# Side-chain replacements in a minibinder against a Zavarzinella formosa response regulator

Target, a response regulator or possibly one domain of it: MTLAMNNLSVLVVDDDKDQADALTRTLLLHGLNPRSAYSAKDAGMALRDGFRPAAVVMDLNLPRTDGYAVARELCASLPTRPFLVALTGHSDLDCRSLREGFDHHYVKPADPAALAAVLRAEAVRRYAAPA

Starting minibinder, 79 residues: PSEEEAEEQEAKDEPAERLFKRMQRDINKLQKKLVDVVEKGESGKMSVEEALKAYDEIKAELREKYEELSEAYKAYKAQ

Predicted structure:
Amino acid sequence: MTLAMNNLSVLVVDDDKDQADALTRTLLLHGLNPRSAYSAKDAGMALRDGFRPAAVVMDLNLPRTDGYAVARELCASLPTRPFLVALTGHSDLDCRSLREGFDHHYVKPADPAALAAVLRAEAVRRYAAPA
Amino acid sequence: PSEEEAEEQEAKDEPAERLFKRMQRDINKLQKKLVDVVEKGESGKMSVEEALKAYDEIKAELREKYEELSEAYKAYKAQ
């Protein structure tokens, strides 16, 4: 199996445009199909534009926005539930993301190569197993 | 170079801070193991089947560690 057969669509949600775009560029280099969204509104617009992510990398430290609510809304709006990767600051010691159904949790700053590896493994699992 | 500095600072921290920092380091080590297993599967040093099995085991261990961290945090906050 190769990840090249599964150009996994990834939505990167982070209000820091430089961080979102840097991660997006790294994921692109790793053979994934990423798109940046800089807010909950941008994430919603991506779906309205027809983007259907199989994975969402979510910075939960969005200004004035409950990142968990954004994740729930994205999952409800997609025909197939995406797997979720949480990025958090050090203040999230209670690890709420894993209780809220996130598949992975990373404390920022997250290594983009590590995130890409996780996404590649989840793509292999998703496309190797019957739907 | 940062590990020795982290251990010295940890010794000066309150007991709860020391515990949380140790648990976070354990989580970080598991995350690095997870990346290593994925890369071994991709390079052929492990079969895809073996790598995904190891990946699942590490992922489950990470979930257990995060749950342990959450329970420790709740117990600390209840004091």

The binder's second and third helices lay across a target helix bearing Ala114, Ala117, Arg120, Glu122 and Arg125, a strand running from His104 to Val107, and a loop containing Leu93 and Asp94. All structures and outcomes were computed rather than measured, so every statement about binding is a prediction from a modeled interface.

Each mutant was made from, and compared with, the best design so far. Replaced residues always belong to the binder.

## 1. Asp56→Ala + Ser70→Lys

This pair was expected to hurt binding. On the binder's third helix, Asp56 had formed a salt bridge with target Arg125, and Ser70 had hydrogen-bonded to the backbone of target Asp94. Alanine cannot keep a salt bridge, but the mutant could not be placed reliably, leaving its contacts unknown.

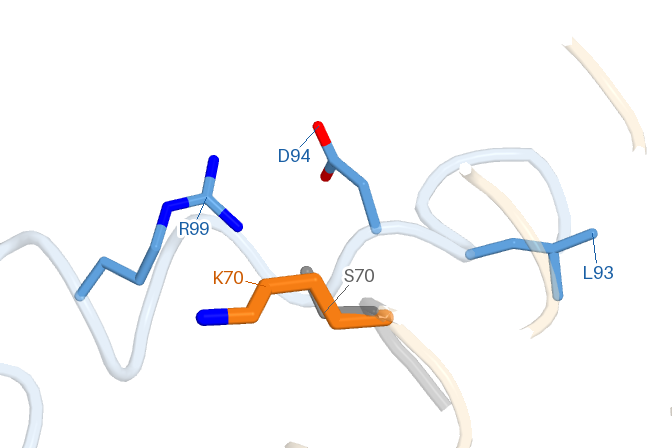
Ser70→Lys, overlaid on the earlier pose near Leu93, Asp94 and Arg99, with the old side chain gray, the new one orange and target residues blue. Dashes in these pictures mark polar contacts in a single prediction; some don't hold up in repeat predictions, and the text doesn't count them.

## 2. Tyr55→Gln + Ser70→Thr

The predicted effect was strongly negative. Tyr55, on the third helix, had packed against target Ala121, Glu122 and Arg125 while hydrogen-bonding to His104 and Glu122. Glutamine lacks that broad ring, and threonine adds a branch beside the target loop. No dependable pose emerged, and the two effects could not be separated.

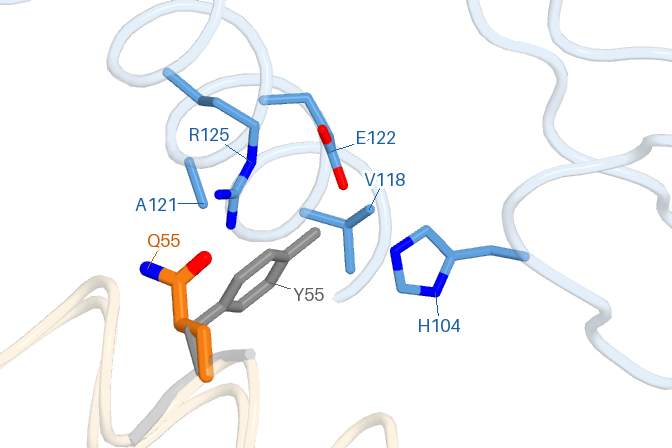
Tyr55→Gln, overlaid on the earlier pose near target His104, Ala121, Glu122 and Arg125.

## 3. Tyr55→Trp

Tryptophan came out behind in the prediction, again without a trustworthy pose. Like glutamine, it cannot reproduce tyrosine's ring tipped with a hydroxyl, a combination that probably suited the partly polar surface around target Glu122.

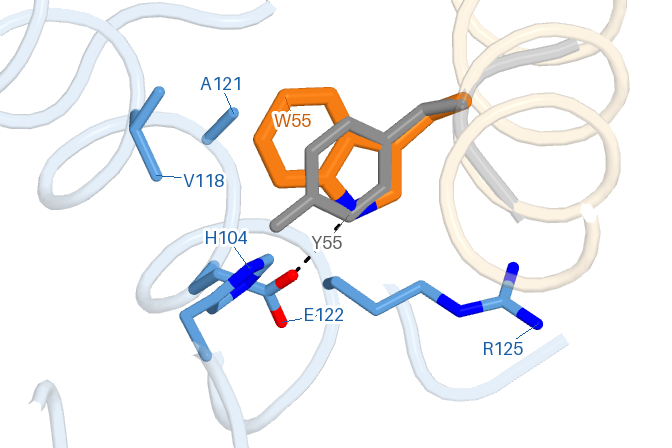
Tyr55→Trp beside target His104, Val118, Ala121 and Glu122.

## 4. Arg63→Lys

Predicted binding was essentially unchanged. Both long, positive side chains only grazed target Leu98 from the third helix, and binder Glu42 gained contact with target Leu3. The starting design remained the best so far.

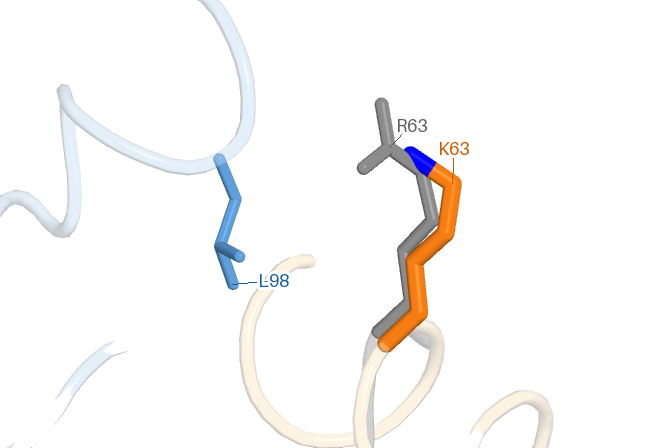
Arg63→Lys beside target Leu98.

## 5. Ser70→Lys

Alone, this replacement was predicted to be neutral and was not kept. Lysine gave up the hydrogen bond to target Asp94 but lay against both Leu93 and Asp94, perhaps an even trade. By inference, the penalty in mutant 1 owed more to Asp56→Ala.

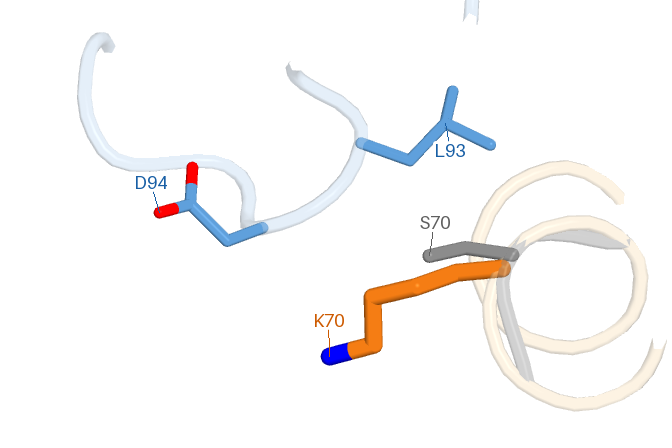
Ser70→Lys near target Leu93 and Asp94, with the old binder overlaid on the new pose.

## 6. Lys59→Arg + Leu69→Gln

Predicted binding was improved, and both third-helix replacements were carried forward. Lys59 had rested on target His104 and paired with Glu122. Arginine kept the salt bridge, packed against Phe83 and hydrogen-bonded to the Asp103 backbone, as its broad, donor-rich tip allows. Gln69, like the leucine before it, only brushed target Leu93, and also skimmed Val107. The contacts pointed to arginine, although neither replacement was tested alone.

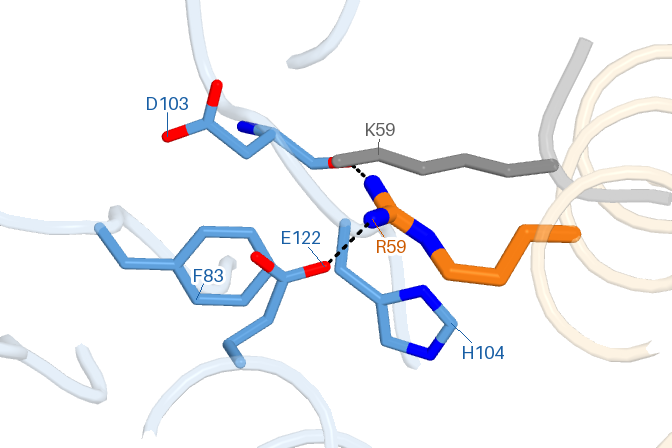
Lys59→Arg among target Phe83, Asp103, His104 and Glu122.

## 7. Gly41→Thr + Glu67→Leu

The mutant came out far behind in the prediction. On the second helix, Gly41 had lightly touched target Thr2 and Leu3, whereas threonine made no lasting contact. On the third, Leu67 packed against target Leu98, which glutamate had only grazed. However, binder Tyr55 lost its hydrogen bond and packing with target Glu122, suggesting a shift that outweighed the new hydrophobic contact.

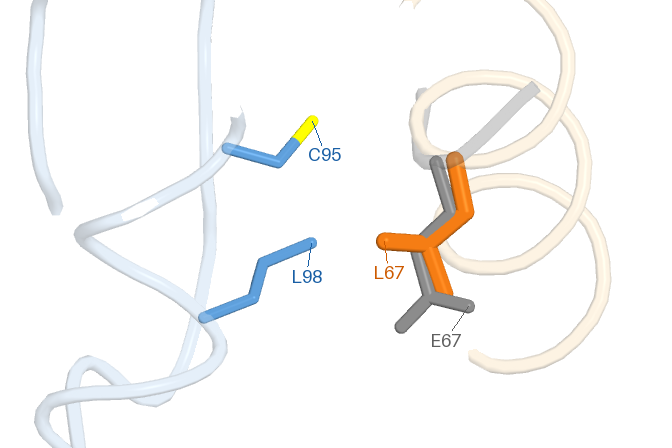
Glu67→Leu beside target Cys95 and Leu98.

## 8. Asp56→Asn + Gln69→Asn

Together these were predicted to be deleterious. Asn56 removed a like-charge approach to target Glu122 but reduced the Arg125 salt bridge to a hydrogen bond. The shorter Asn69 still brushed target Leu93 but no longer reached Val107. Losing the charge pair was a plausible cause, consistent with mutant 1.

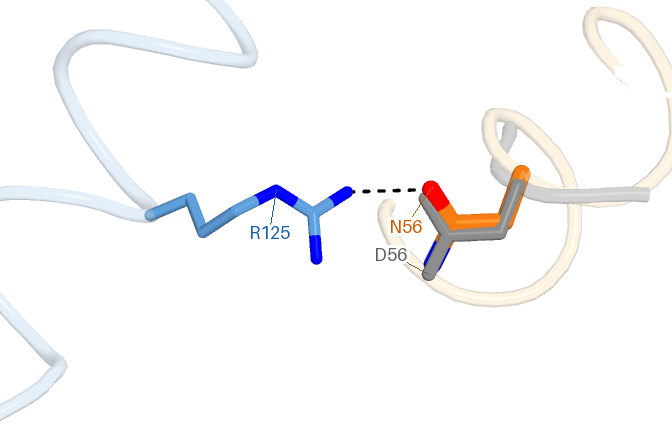
Asp56→Asn beside target Arg125.

## 9. Val35→Ile

The predicted effect was negative. Both residues packed from the second helix against target Ala114, so the contacts did not explain the result. There may have been little room for an extra carbon against this alanine-rich face.

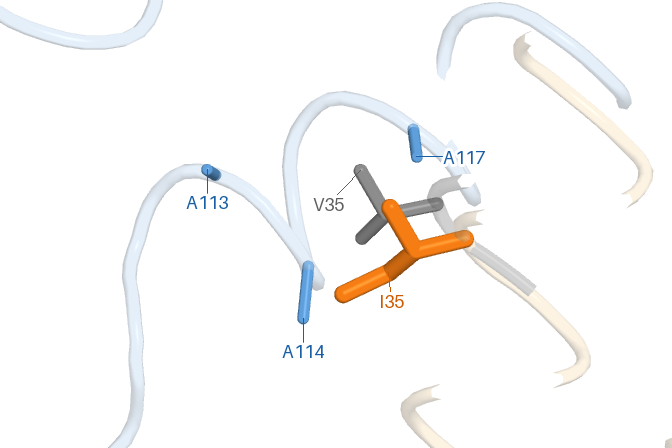
Val35→Ile facing target Ala113, Ala114 and Ala117.

## 10. Val35→Leu + Gly41→Thr

Predicted binding was greatly reduced, and no reliable pose was found. Leucine, like isoleucine, may have crowded the spot where valine met target Ala114. Gly41→Thr also appeared in mutant 7, another large loss, so either replacement or both could have been responsible.

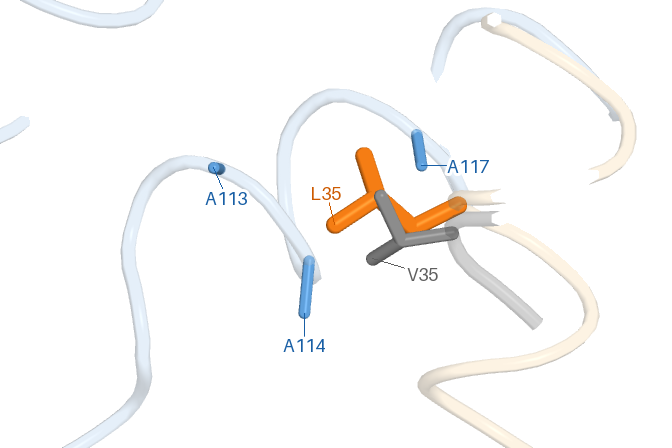
Val35→Leu facing target Ala113, Ala114 and Ala117.

## 11. Ser43→Glu + Asp56→Ala

This combination was expected to hurt substantially. Position 43, on the second helix, had no persistent target contact before or after. Ala56 lost the salt bridge to target Arg125, which now lay near the like charge of binder Arg59, and binder Tyr55 separated from target Glu122. Asp56 may therefore have helped organize this charged cluster, though a contribution from Glu43 could not be excluded.

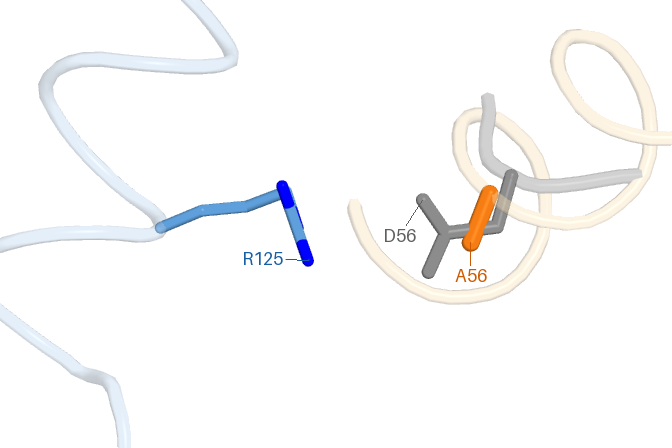
Asp56→Ala beside target Arg125.

## 12. Gln31→His

Histidine was predicted to be beneficial and was carried forward. In the best design so far, Gln31 packed from the second helix against target Ala114. Histidine kept that contact and added target Tyr106, a natural partner for a flat ring. This apparently outweighed the loss of packing between binder Tyr73 and target Leu93.

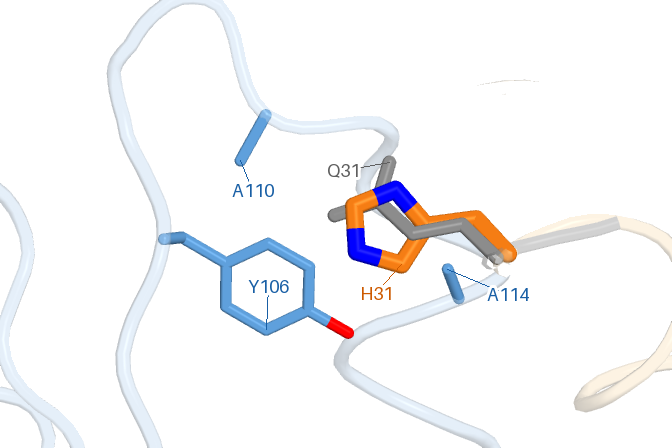
Gln31→His near target Tyr106, Ala110 and Ala114.

## 13. Glu42→Gln

The replacement came out behind in the prediction. Glu42, on the second helix, had packed against target Leu3 and Arg120 and formed a salt bridge with the latter. Glutamine made only a hydrogen bond to Arg120, so the cost could have come from losing charge and packing together.

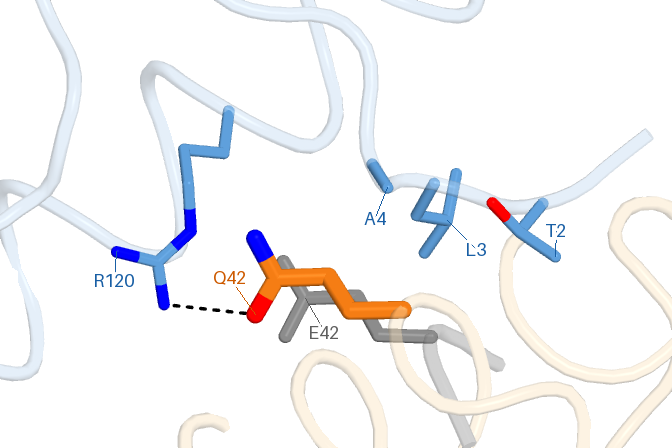
Glu42→Gln near target Leu3 and Arg120.

## 14. Arg63→Ser

Serine was expected to hurt. Arg63 by now packed against target Leu98, which the short serine scarcely reached. Since lysine had been tolerated earlier, a long side chain seemed to matter more than arginine's particular tip.

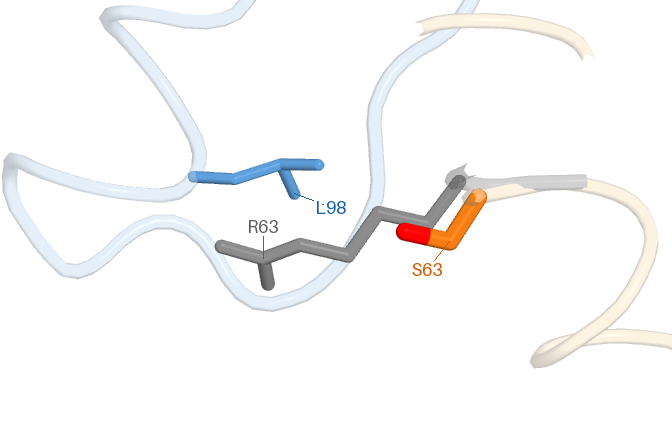
Arg63→Ser beside target Leu98.

## 15. Tyr66→Phe + Tyr73→Trp

The predicted effect was positive, and both third-helix replacements were kept. Phe66 retained packing on target His105 but not Val107. Tyr73 had only skimmed target Ser91, whereas the larger tryptophan covered Asp92 and Leu93. Binder Ser70 also gained hydrogen bonds to target Asp94 and the Cys95 backbone. A closer fit to the loop was a likely explanation, but neither replacement could be credited alone.

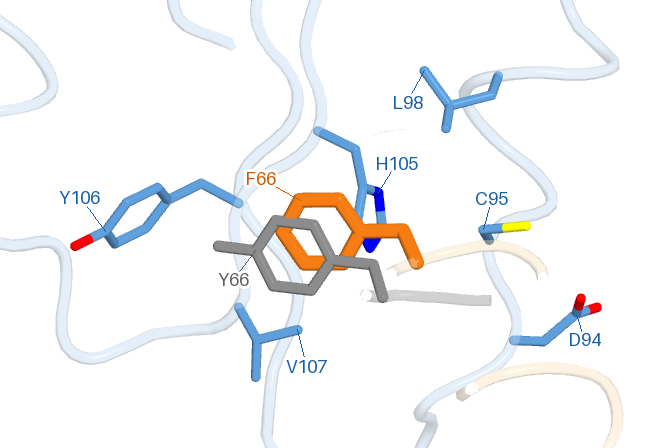
Tyr66→Phe near target Leu98, His105 and Val107.

## 16. Glu42→Leu

Leucine left predicted binding about the same and was not adopted. It lost the salt bridge to target Arg120 and the contact with Met1, but still packed on Arg120. Unlike glutamine, it preserved that packing, suggesting that nonpolar contact could stand in for the charge pair.

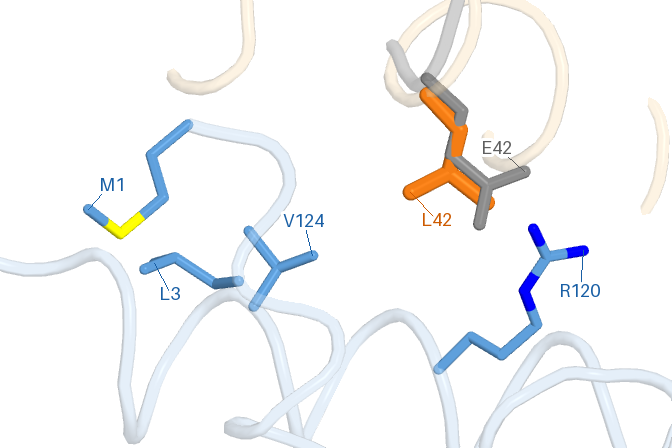
Glu42→Leu near target Met1, Leu3, Arg120 and Val124.

## Final design and target preferences

The best design overall was mutant 15, carrying Gln31→His + Lys59→Arg + Tyr66→Phe + Leu69→Gln + Tyr73→Trp. It came out far ahead of the starting design in the prediction, with a confidently modeled interface.

Final sequence: PSEEEAEEQEAKDEPAERLFKRMQRDINKLHKKLVDVVEKGESGKMSVEEALKAYDEIRAELREKFEEQSEAWKAYKAQ

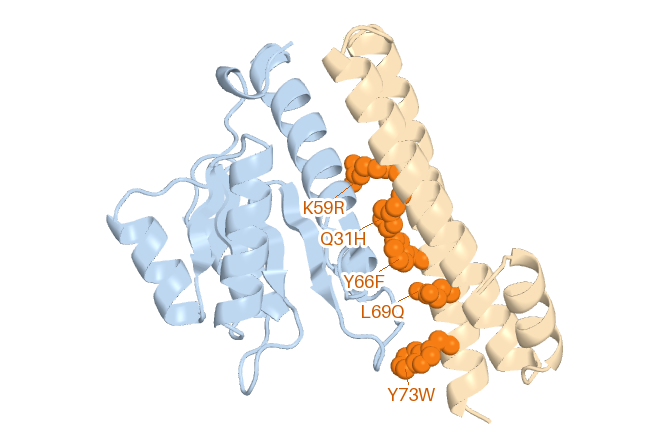
The final complex, with the target pale blue, the binder pale orange and side chains that differ from the start as orange spheres.

At the target's charged patch, the predictions favored binder Tyr55 against Val118, Ala121 and Glu122, flanked by an acidic Asp56 for Arg125 and by Arg59 for Glu122 and the Asp103 backbone. Along the target's alanine-rich face they favored compact Val35, accompanied by Leu34 and Val38, with a His31 ring reaching target Tyr106.

Toward the target's strand and loop, the favored arrangement had a long side chain at binder position 63 for Leu98, and aromatic rings at 66 for His105 and 73 for Asp92 and Leu93. Between them, Ser70 supplied hydrogen bonds, although lysine was tolerated there earlier. Position 42 accepted glutamate or leucine, both of which packed on target Arg120.

The predictions disfavored replacing Tyr55, enlarging Val35, shortening Arg63 to serine and placing glutamine at 42. Neutralizing Asp56 and putting threonine at 41 also accompanied predicted losses whenever tried, though only ever alongside another replacement.